Client: The target is the bacterial transcription termination/antitermination protein NusG.

Target sequence: MEEPKARWYIVHTYSGYEQRVEQTLKEMMRTGQDKGYIKDVLVPTEKVIELVRGQKKTSTRKFFPGYVLVKMIFNDESWYMVQSIPRVTGFVGSKTRPIPLSDAEAERIIQTVEQRQEQPRPKFHFEKGDEVRVIDGPFANFNGIVDDVNYDKGKLKVIVSIFGRPTPVELDFVQVSKS

Starting binder: SREERIRRLREQLRYAEEQYAVARRMLQEAEREYGEDGSEETRKRIIHLLFYMGYVNERIERLRAEIAALQ

This is the structural model for those sequences.
């Protein structure tokens, strides 16, 4: 009988408690209290060297505030173990369907943290002429072409074809996805 | 001037904080939809929103650090 496959899940916590949750999970792994269900735990953070009043200062910055990545065999028992940890609010997804990350998606998060953003992040860099799909608002599911970008405000002017008529609309970056 | 630069940075911070709040509300909605249909499309939208929130949070933290350095 084969064991169910461990997958990466995303656990939501109160902001500021990510390392405490990580430590609790790792202690459970060390003592065997997790029954071997938990395979790995990661709080995505990066160290940043900044100049503060002319002096170098190292600081730690969380990539996903309020989230902890957990590689685990998911079942009712392991769910309860994680959910019972103080300041855990739940799994990302729904109560009945936590989302698993693919290995590729998890690897991308891990590499982003380890490489300190030397490689391009997932593309939220928009340029005039980019094709986009609207994913929120009254124009959801329409395709359009970026006409103008305001990076300071996070706004796009997108030309959306509505009944064959080009219609300019203003959207937030979060409301579109590159095609 | 230093004061003018701080004011511009605070305005940029306000916009970034609003972007984060909008994305968080969209994430909550996407989670409810995922609970209903469990679709791959909705799962990928949740992942997209989480990466976007991480991107915006990095900008928020950078802006906060820049403002602190000027004060």
């Amino acid at each position: 009988m084969e064991e169910p496959k461990a997958r990466w899940y995303i656990v939501h916590t109160y902001s500021g408690y990510e390392q405490r949750v990580e430590q609790t999970l790792k202690e459970m792994m060390r003592t065997g209290q997790d029954k071997g269900y938990i395979k790995d735990v990661l709080v995505p953070t990066e160290k940043v060297i900044e100049l503060v009043r002319g002096q170098k200062k190292t600081s730690t910055r969380k990539f996903f505030p309020g989230y902890v990545l957990v590689k685990m065999i998911f079942n009712d028992e392991s769910w309860y173990m994680v959910q019972s940890i103080p300041r855990v609010t739940g799994f990302v997804g729904s109560k009945t369907r936590p989302i698993p990350l693919s290995d590729a998606e998890a690897e991308r998060i891990i590499q982003t943290v380890e490489q300190r953003q030397e490689q391009p992040r997932p593309k939220f860099h928009f340029e005039k002429g980019d094709e986009v799909r609207v994913i929120d608002g009254p124009f959801a599911n329409f395709n359009g072409i970026v006409d103008d970008v305001n990076y300071d405000k996070g706004k796009l002017k997108v030309i959306v074809s509505i009944f064959g008529r080009p219609t300019p609309v203003e959207l937030d970056f979060v409301q579109v996805s590159k095609s | 001037s230093r004061e003018e630069r701080i004011r511009r940075l605070r305005e940029q911070l306000r916009y970034a904080e609003e972007q984060y709040a909008v994305a968080r509300r969209m994430l909550q909605e996407a989670e409810r939809e995922y609970g209903e249909d469990g679709s791959e499309e909705t799962r990928k939208r949740i992942i997209h929103l989480l990466f976007y929130m991480g991107y915006v949070n990095e900008r928020i933290e950078r802006l906060r650090a820049e403002i602190a350095a000027l004060q």

Consultant: All structures and binding effects here come from prediction rather than measurement.

Client: What happens with binder Ala23 to Val?

Consultant: Ala23, in the first helix, has no lasting target contact. The candidate is predicted to bind about as tightly as the starting design, which remains the reference. The pose shifts, but valine finds no steady partner either.

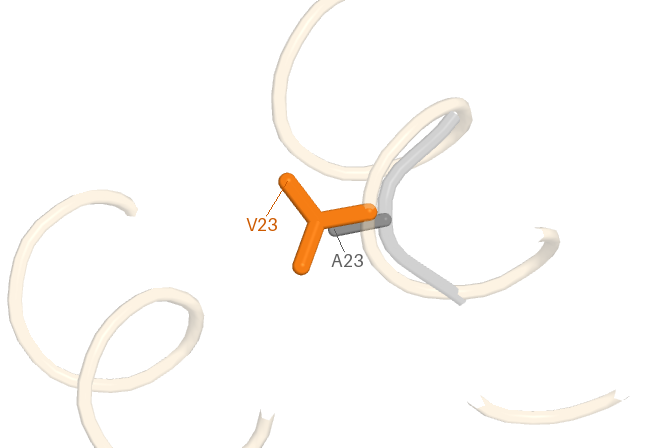
Ala23 to Val, old binder overlaid on the new pose, with no target residue nearby; close-ups show old side chains gray, new ones orange and target residues blue. Only one of the repeated predictions is pictured each time, with dashes for its possible hydrogen bonds; the text goes by what most predictions agree on, which may be fewer bonds.

Client: How about Glu58 to Asp with Ala65 to Leu?

Consultant: In the second helix, Glu58 sits near the target's similarly charged Glu46, while Ala65 has no stable contact. Predicted binding is essentially unchanged, so neither mutation stays. Asp58 forms salt bridges with target Arg61 and Arg116, but the likely repulsion from Glu46 persists. Leu65 engages nothing.

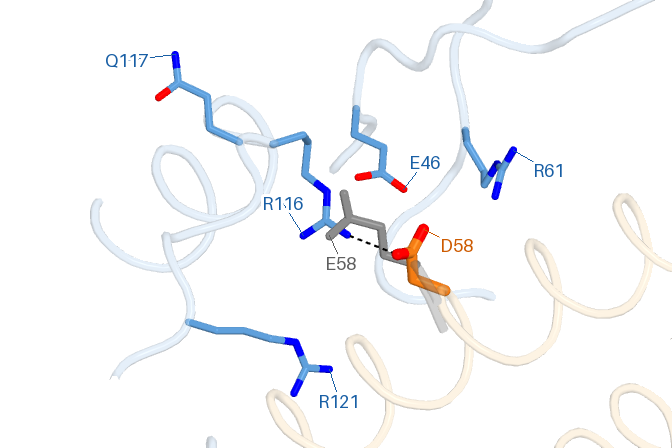
Glu58 to Asp, with target Glu46, Arg61 and Arg116.

Client: And Ile46 to Val?

Consultant: This second-helix isoleucine rests against target Ile99. By the model, the candidate is about as likely to bind, and the reference stands. The pose moves, yet valine still meets Ile99, so the lost carbon seems dispensable.

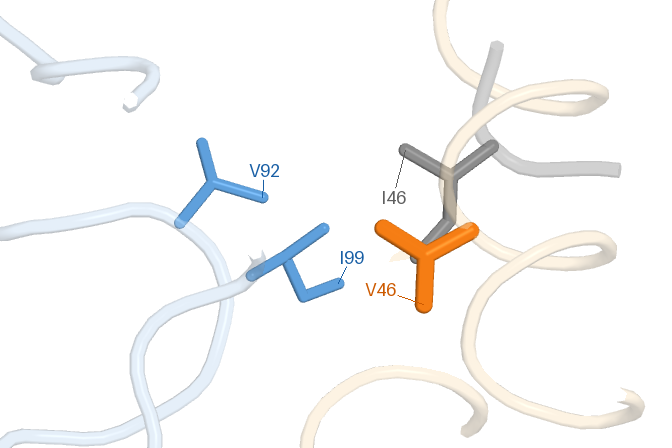
Ile46 to Val, with target Val92 and Ile99.

Client: What does Glu31 to Asp do?

Consultant: From the first helix, Glu31 lies against target Gly93 and hydrogen-bonds to its backbone. The candidate is far less likely to bind, by the model, and is dropped. Its placement is too uncertain to assign contacts. Aspartate keeps the charge but is a carbon shorter, so it may fail to reach that loop.

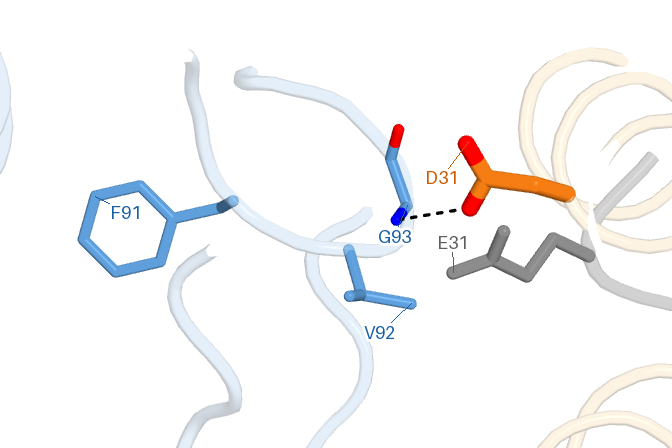
Glu31 to Asp, with target Phe91, Val92 and Gly93.

Client: What about Leu50 to Phe?

Consultant: Leu50, in the second helix, touches target Tyr67. This candidate is predicted to bind more tightly and becomes the reference. Phenylalanine keeps Tyr67 and adds target Ile10 and Phe64, suggesting that its broad ring covers this hydrophobic patch more fully.

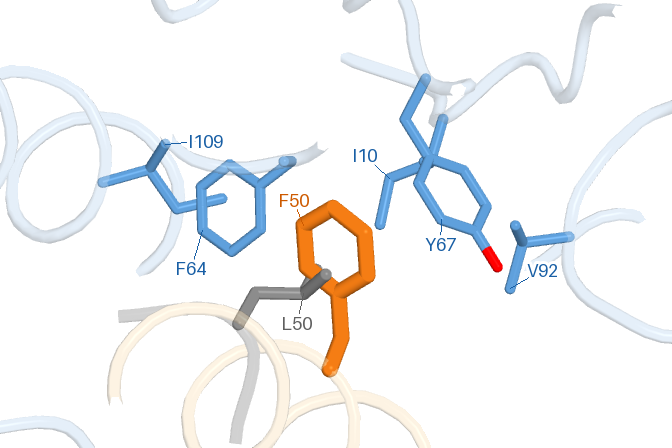
Leu50 to Phe, with target Ile10, Phe64 and Tyr67.

Client: And Glu61 to Asn?

Consultant: Farther along that helix, Glu61 leans on the target's Arg61. The model makes this candidate more likely to bind, so it is the new reference. Asparagine retains that contact and hydrogen-bonds to target Glu46 and the Lys62 backbone. A neutral amide probably suits this spot because it can donate hydrogen bonds where an acid would face another acid. Binder Phe50 also gains target Leu69, and binder Met53 gains Tyr67.

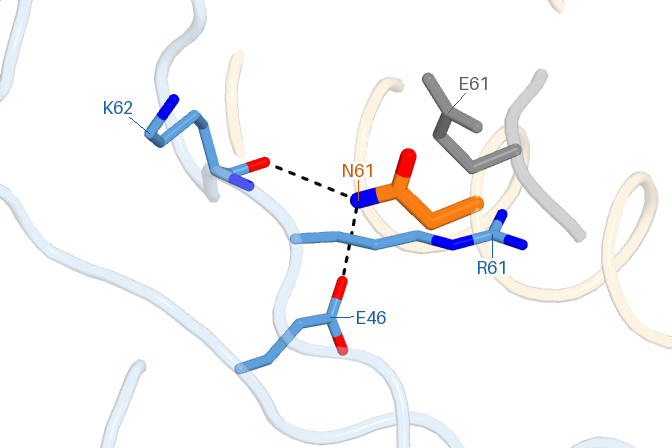
Glu61 to Asn, with target Glu46, Arg61 and Lys62.

Client: How does Ala69 to Tyr fare?

Consultant: Near the binder's C-terminus, Ala69 contacts target Leu51. Binding is predicted to stay about level, and alanine is retained. Tyrosine meets the same leucine, its bulk finding no additional partner.

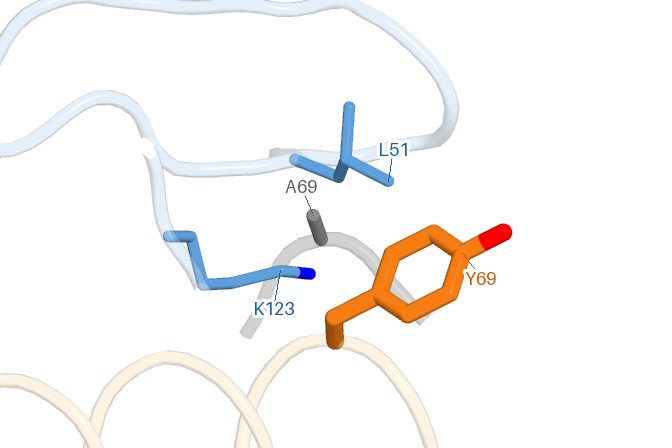
Ala69 to Tyr, with target Leu51 and Lys123.

Client: What about Phe51 to Met with Ala68 to Lys?

Consultant: Both lie in the second helix. Phe51 presses against target Arg108, Ile109, Thr112 and Pro138, while Ala68 grazes target Leu51. Tighter binding is predicted, and both mutations enter the reference. Met51 contacts target Phe64 and Ile109. Lys68 forms a salt bridge with target Glu50, though near the positive Arg61. Methionine's flexibility or the new charge pair could explain the gain, but their effects cannot be separated.

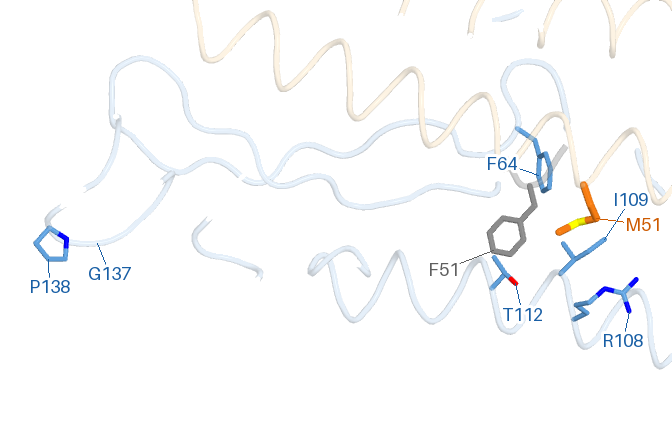
Phe51 to Met, with target Phe64, Arg108, Ile109, Thr112 and Pro138.

Client: And Glu31 to Gln with Glu36 to Arg?

Consultant: In the first helix, Glu31 holds the target's Gly93 backbone, while Glu36 has no regular partner. The pair is predicted to bind much like the reference and is not kept. Gln31 preserves the hydrogen bond and also touches target Val92; Arg36 only brushes target Arg97. Binder Tyr55 gains target Thr112, while binder Met53 loses Tyr67. Given the aspartate result, length seems more important than charge at 31, though the second mutation clouds the comparison.

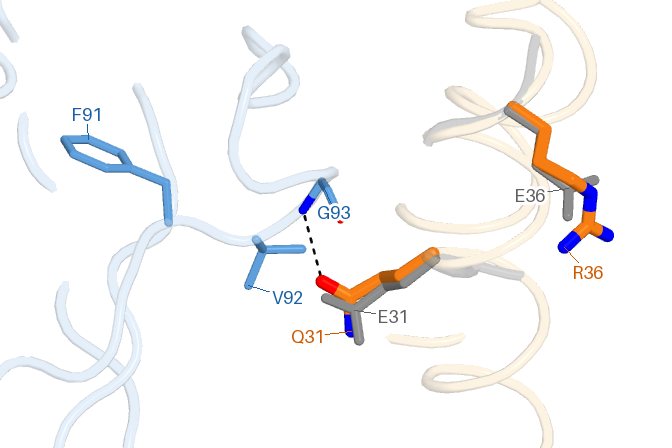
Glu31 to Gln and Glu36 to Arg, old binder overlaid on the new pose, with target Phe91, Val92 and Gly93.

Client: What does Glu66 to Gln do?

Consultant: Glu66, in the second helix, makes no persistent target contact. The modelled likelihood of binding hardly moves, so the reference holds. Glutamine also stays clear of the target, and a contact between binder Tyr55 and target Thr112 appears without evident benefit.

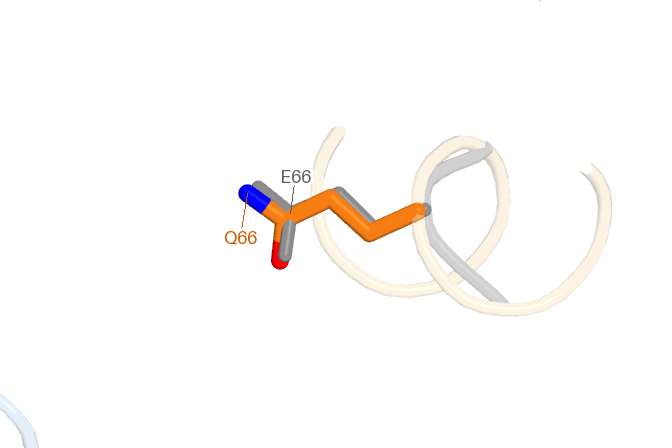
Glu66 to Gln, old binder overlaid on the new pose, with no target residue nearby.

Client: How about Phe50 to Ile?

Consultant: Phe50 sits against target Ile10, Phe64, Tyr67 and Leu69. The candidate is predicted to bind more weakly, so phenylalanine stays. Isoleucine keeps Ile10 and Phe64 and adds Val92, but loses Tyr67 and Leu69; binder Met53 also loses Tyr67. Like leucine, it seems too small to span the patch.

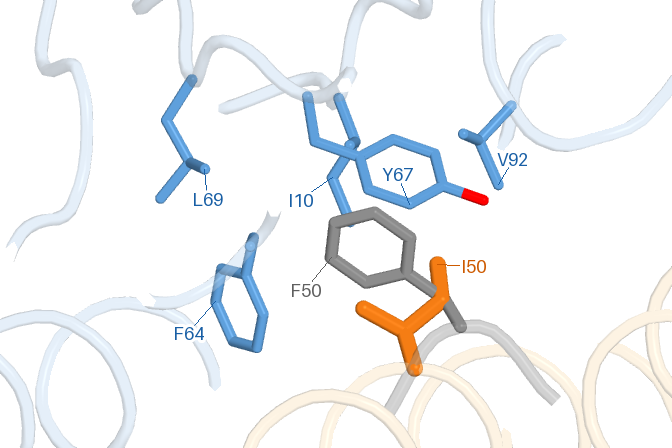
Phe50 to Ile, with target Ile10, Phe64, Tyr67, Leu69 and Val92.

Client: And Glu66 to Arg?

Consultant: Glu66 has no steady hold on the target. Reversing its charge leaves predicted binding about the same, and the reference is unchanged. Arginine finds no partner either, which probably explains the indifference, although binder Tyr55 again touches target Thr112.

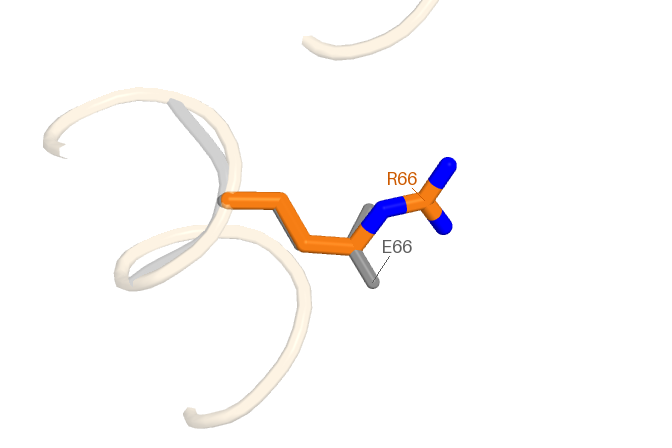
Glu66 to Arg, old binder overlaid on the new pose, with no target residue nearby.

Client: What about Lys44 to Arg?

Consultant: Lys44, early in the second helix, skims target Glu105. By the model, binding is about equally likely, so lysine remains. Arginine offers the same charge and the same marginal contact.

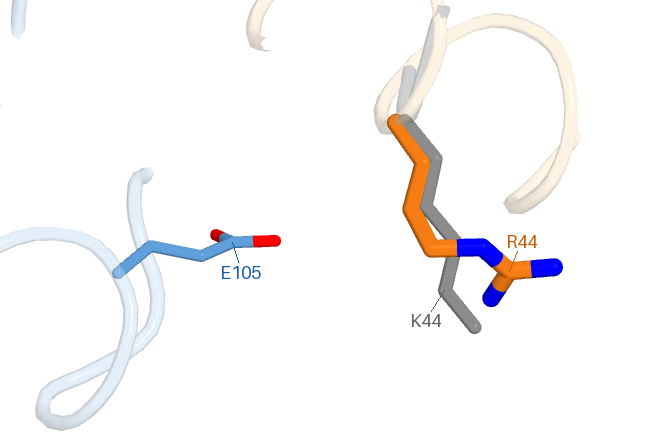
Lys44 to Arg, old binder overlaid on the new pose, with target Glu105.

Client: And Arg43 to Met?

Consultant: In the same helix, Arg43 lies along target Ile99, hydrogen-bonds to the Pro100 backbone and forms a salt bridge with Glu105. Much weaker binding is predicted, and the candidate is set aside. Methionine keeps only Ile99, so the lost polar bonds are the likely cause. Binder Phe50 also loses target Leu69. New hydrogen bonds, from binder Arg24 to target His12 and the binder's Gly35 backbone to target Arg97, do not compensate.

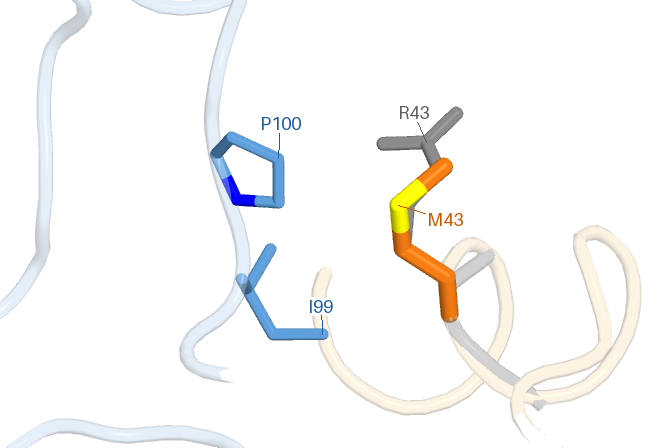
Arg43 to Met, old binder overlaid on the new pose, with target Ile99 and Pro100.

Client: How does Leu70 to Asp fare?

Consultant: Leu70 ends the second helix without a consistent target contact. The candidate is predicted to bind about equally well and is not adopted. Aspartate also stays unpaired. Binder Gly35 bonds to target Arg97 through its backbone and binder Tyr55 meets target Thr112, with no apparent payoff.

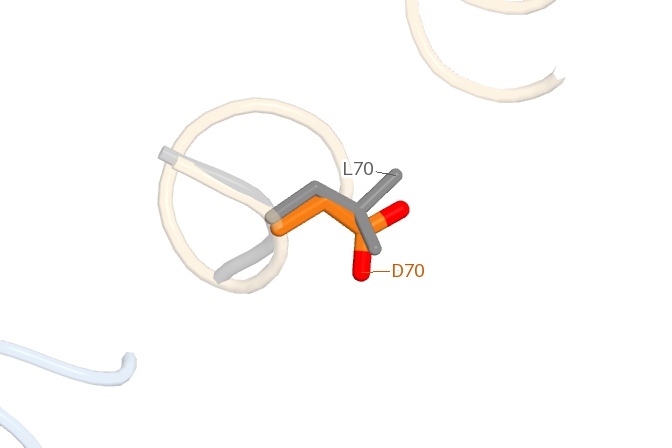
Leu70 to Asp, old binder overlaid on the new pose, with no target residue nearby.

Client: What about Gly35 to Ala?

Consultant: Gly35, late in the first helix, lightly touches target Ser94 and Arg97. The model finds binding about as likely as before, so glycine stays. Alanine makes the same glancing contacts, its methyl apparently adding little.

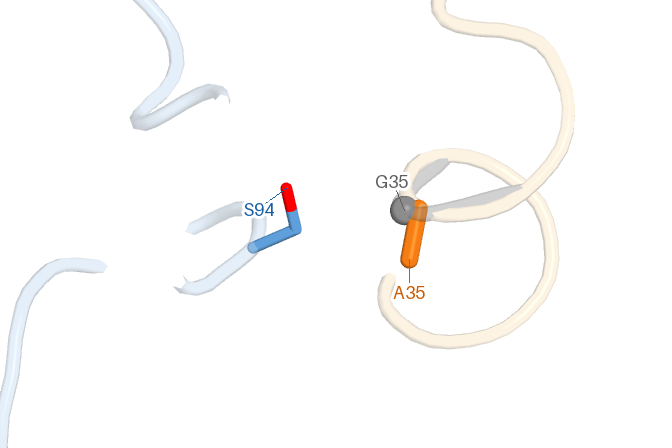
Gly35 to Ala, old binder overlaid on the new pose, with target Ser94.

Client: Which design is best overall?

Consultant: The one combining Leu50 to Phe, Glu61 to Asn, Phe51 to Met and Ala68 to Lys. It is predicted to bind far more tightly than the start, with a confidently modelled interface.

Final binder: SREERIRRLREQLRYAEEQYAVARRMLQEAEREYGEDGSEETRKRIIHLFMYMGYVNERINRLRAEIKALQ

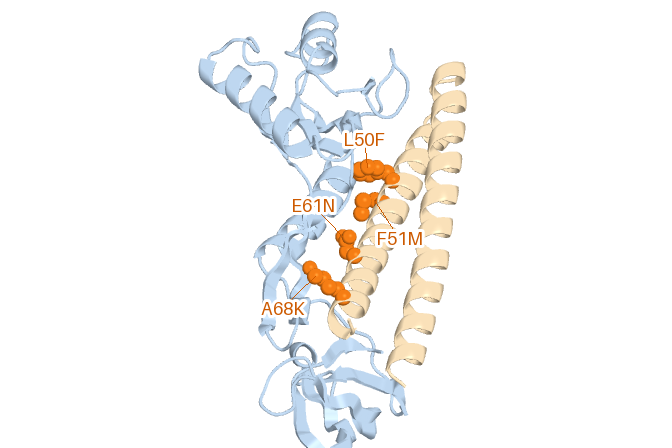
The final complex, target pale blue and binder pale orange, with side chains that differ from the start as orange spheres.

Client: What does this target want from a binder?

Consultant: The predictions favor an aromatic ring at binder position 50, covering target Ile10, Phe64, Tyr67 and Leu69. They favor arginine at 43 for the target's Pro100 backbone and Glu105, glutamate or probably glutamine at 31 for its Gly93 backbone, and a neutral amide at 61 beside its Glu46. Binder Met51 and Lys68 are favored as a pair, while binder Tyr34, Ile46 and Ile47 supply packing around target Ile99.

The predictions argue against shortening position 31, removing the polar tip at 43, or using smaller aliphatic side chains at 50. Mutations at positions off the interface, such as 23, 66 and 70, make little predicted difference.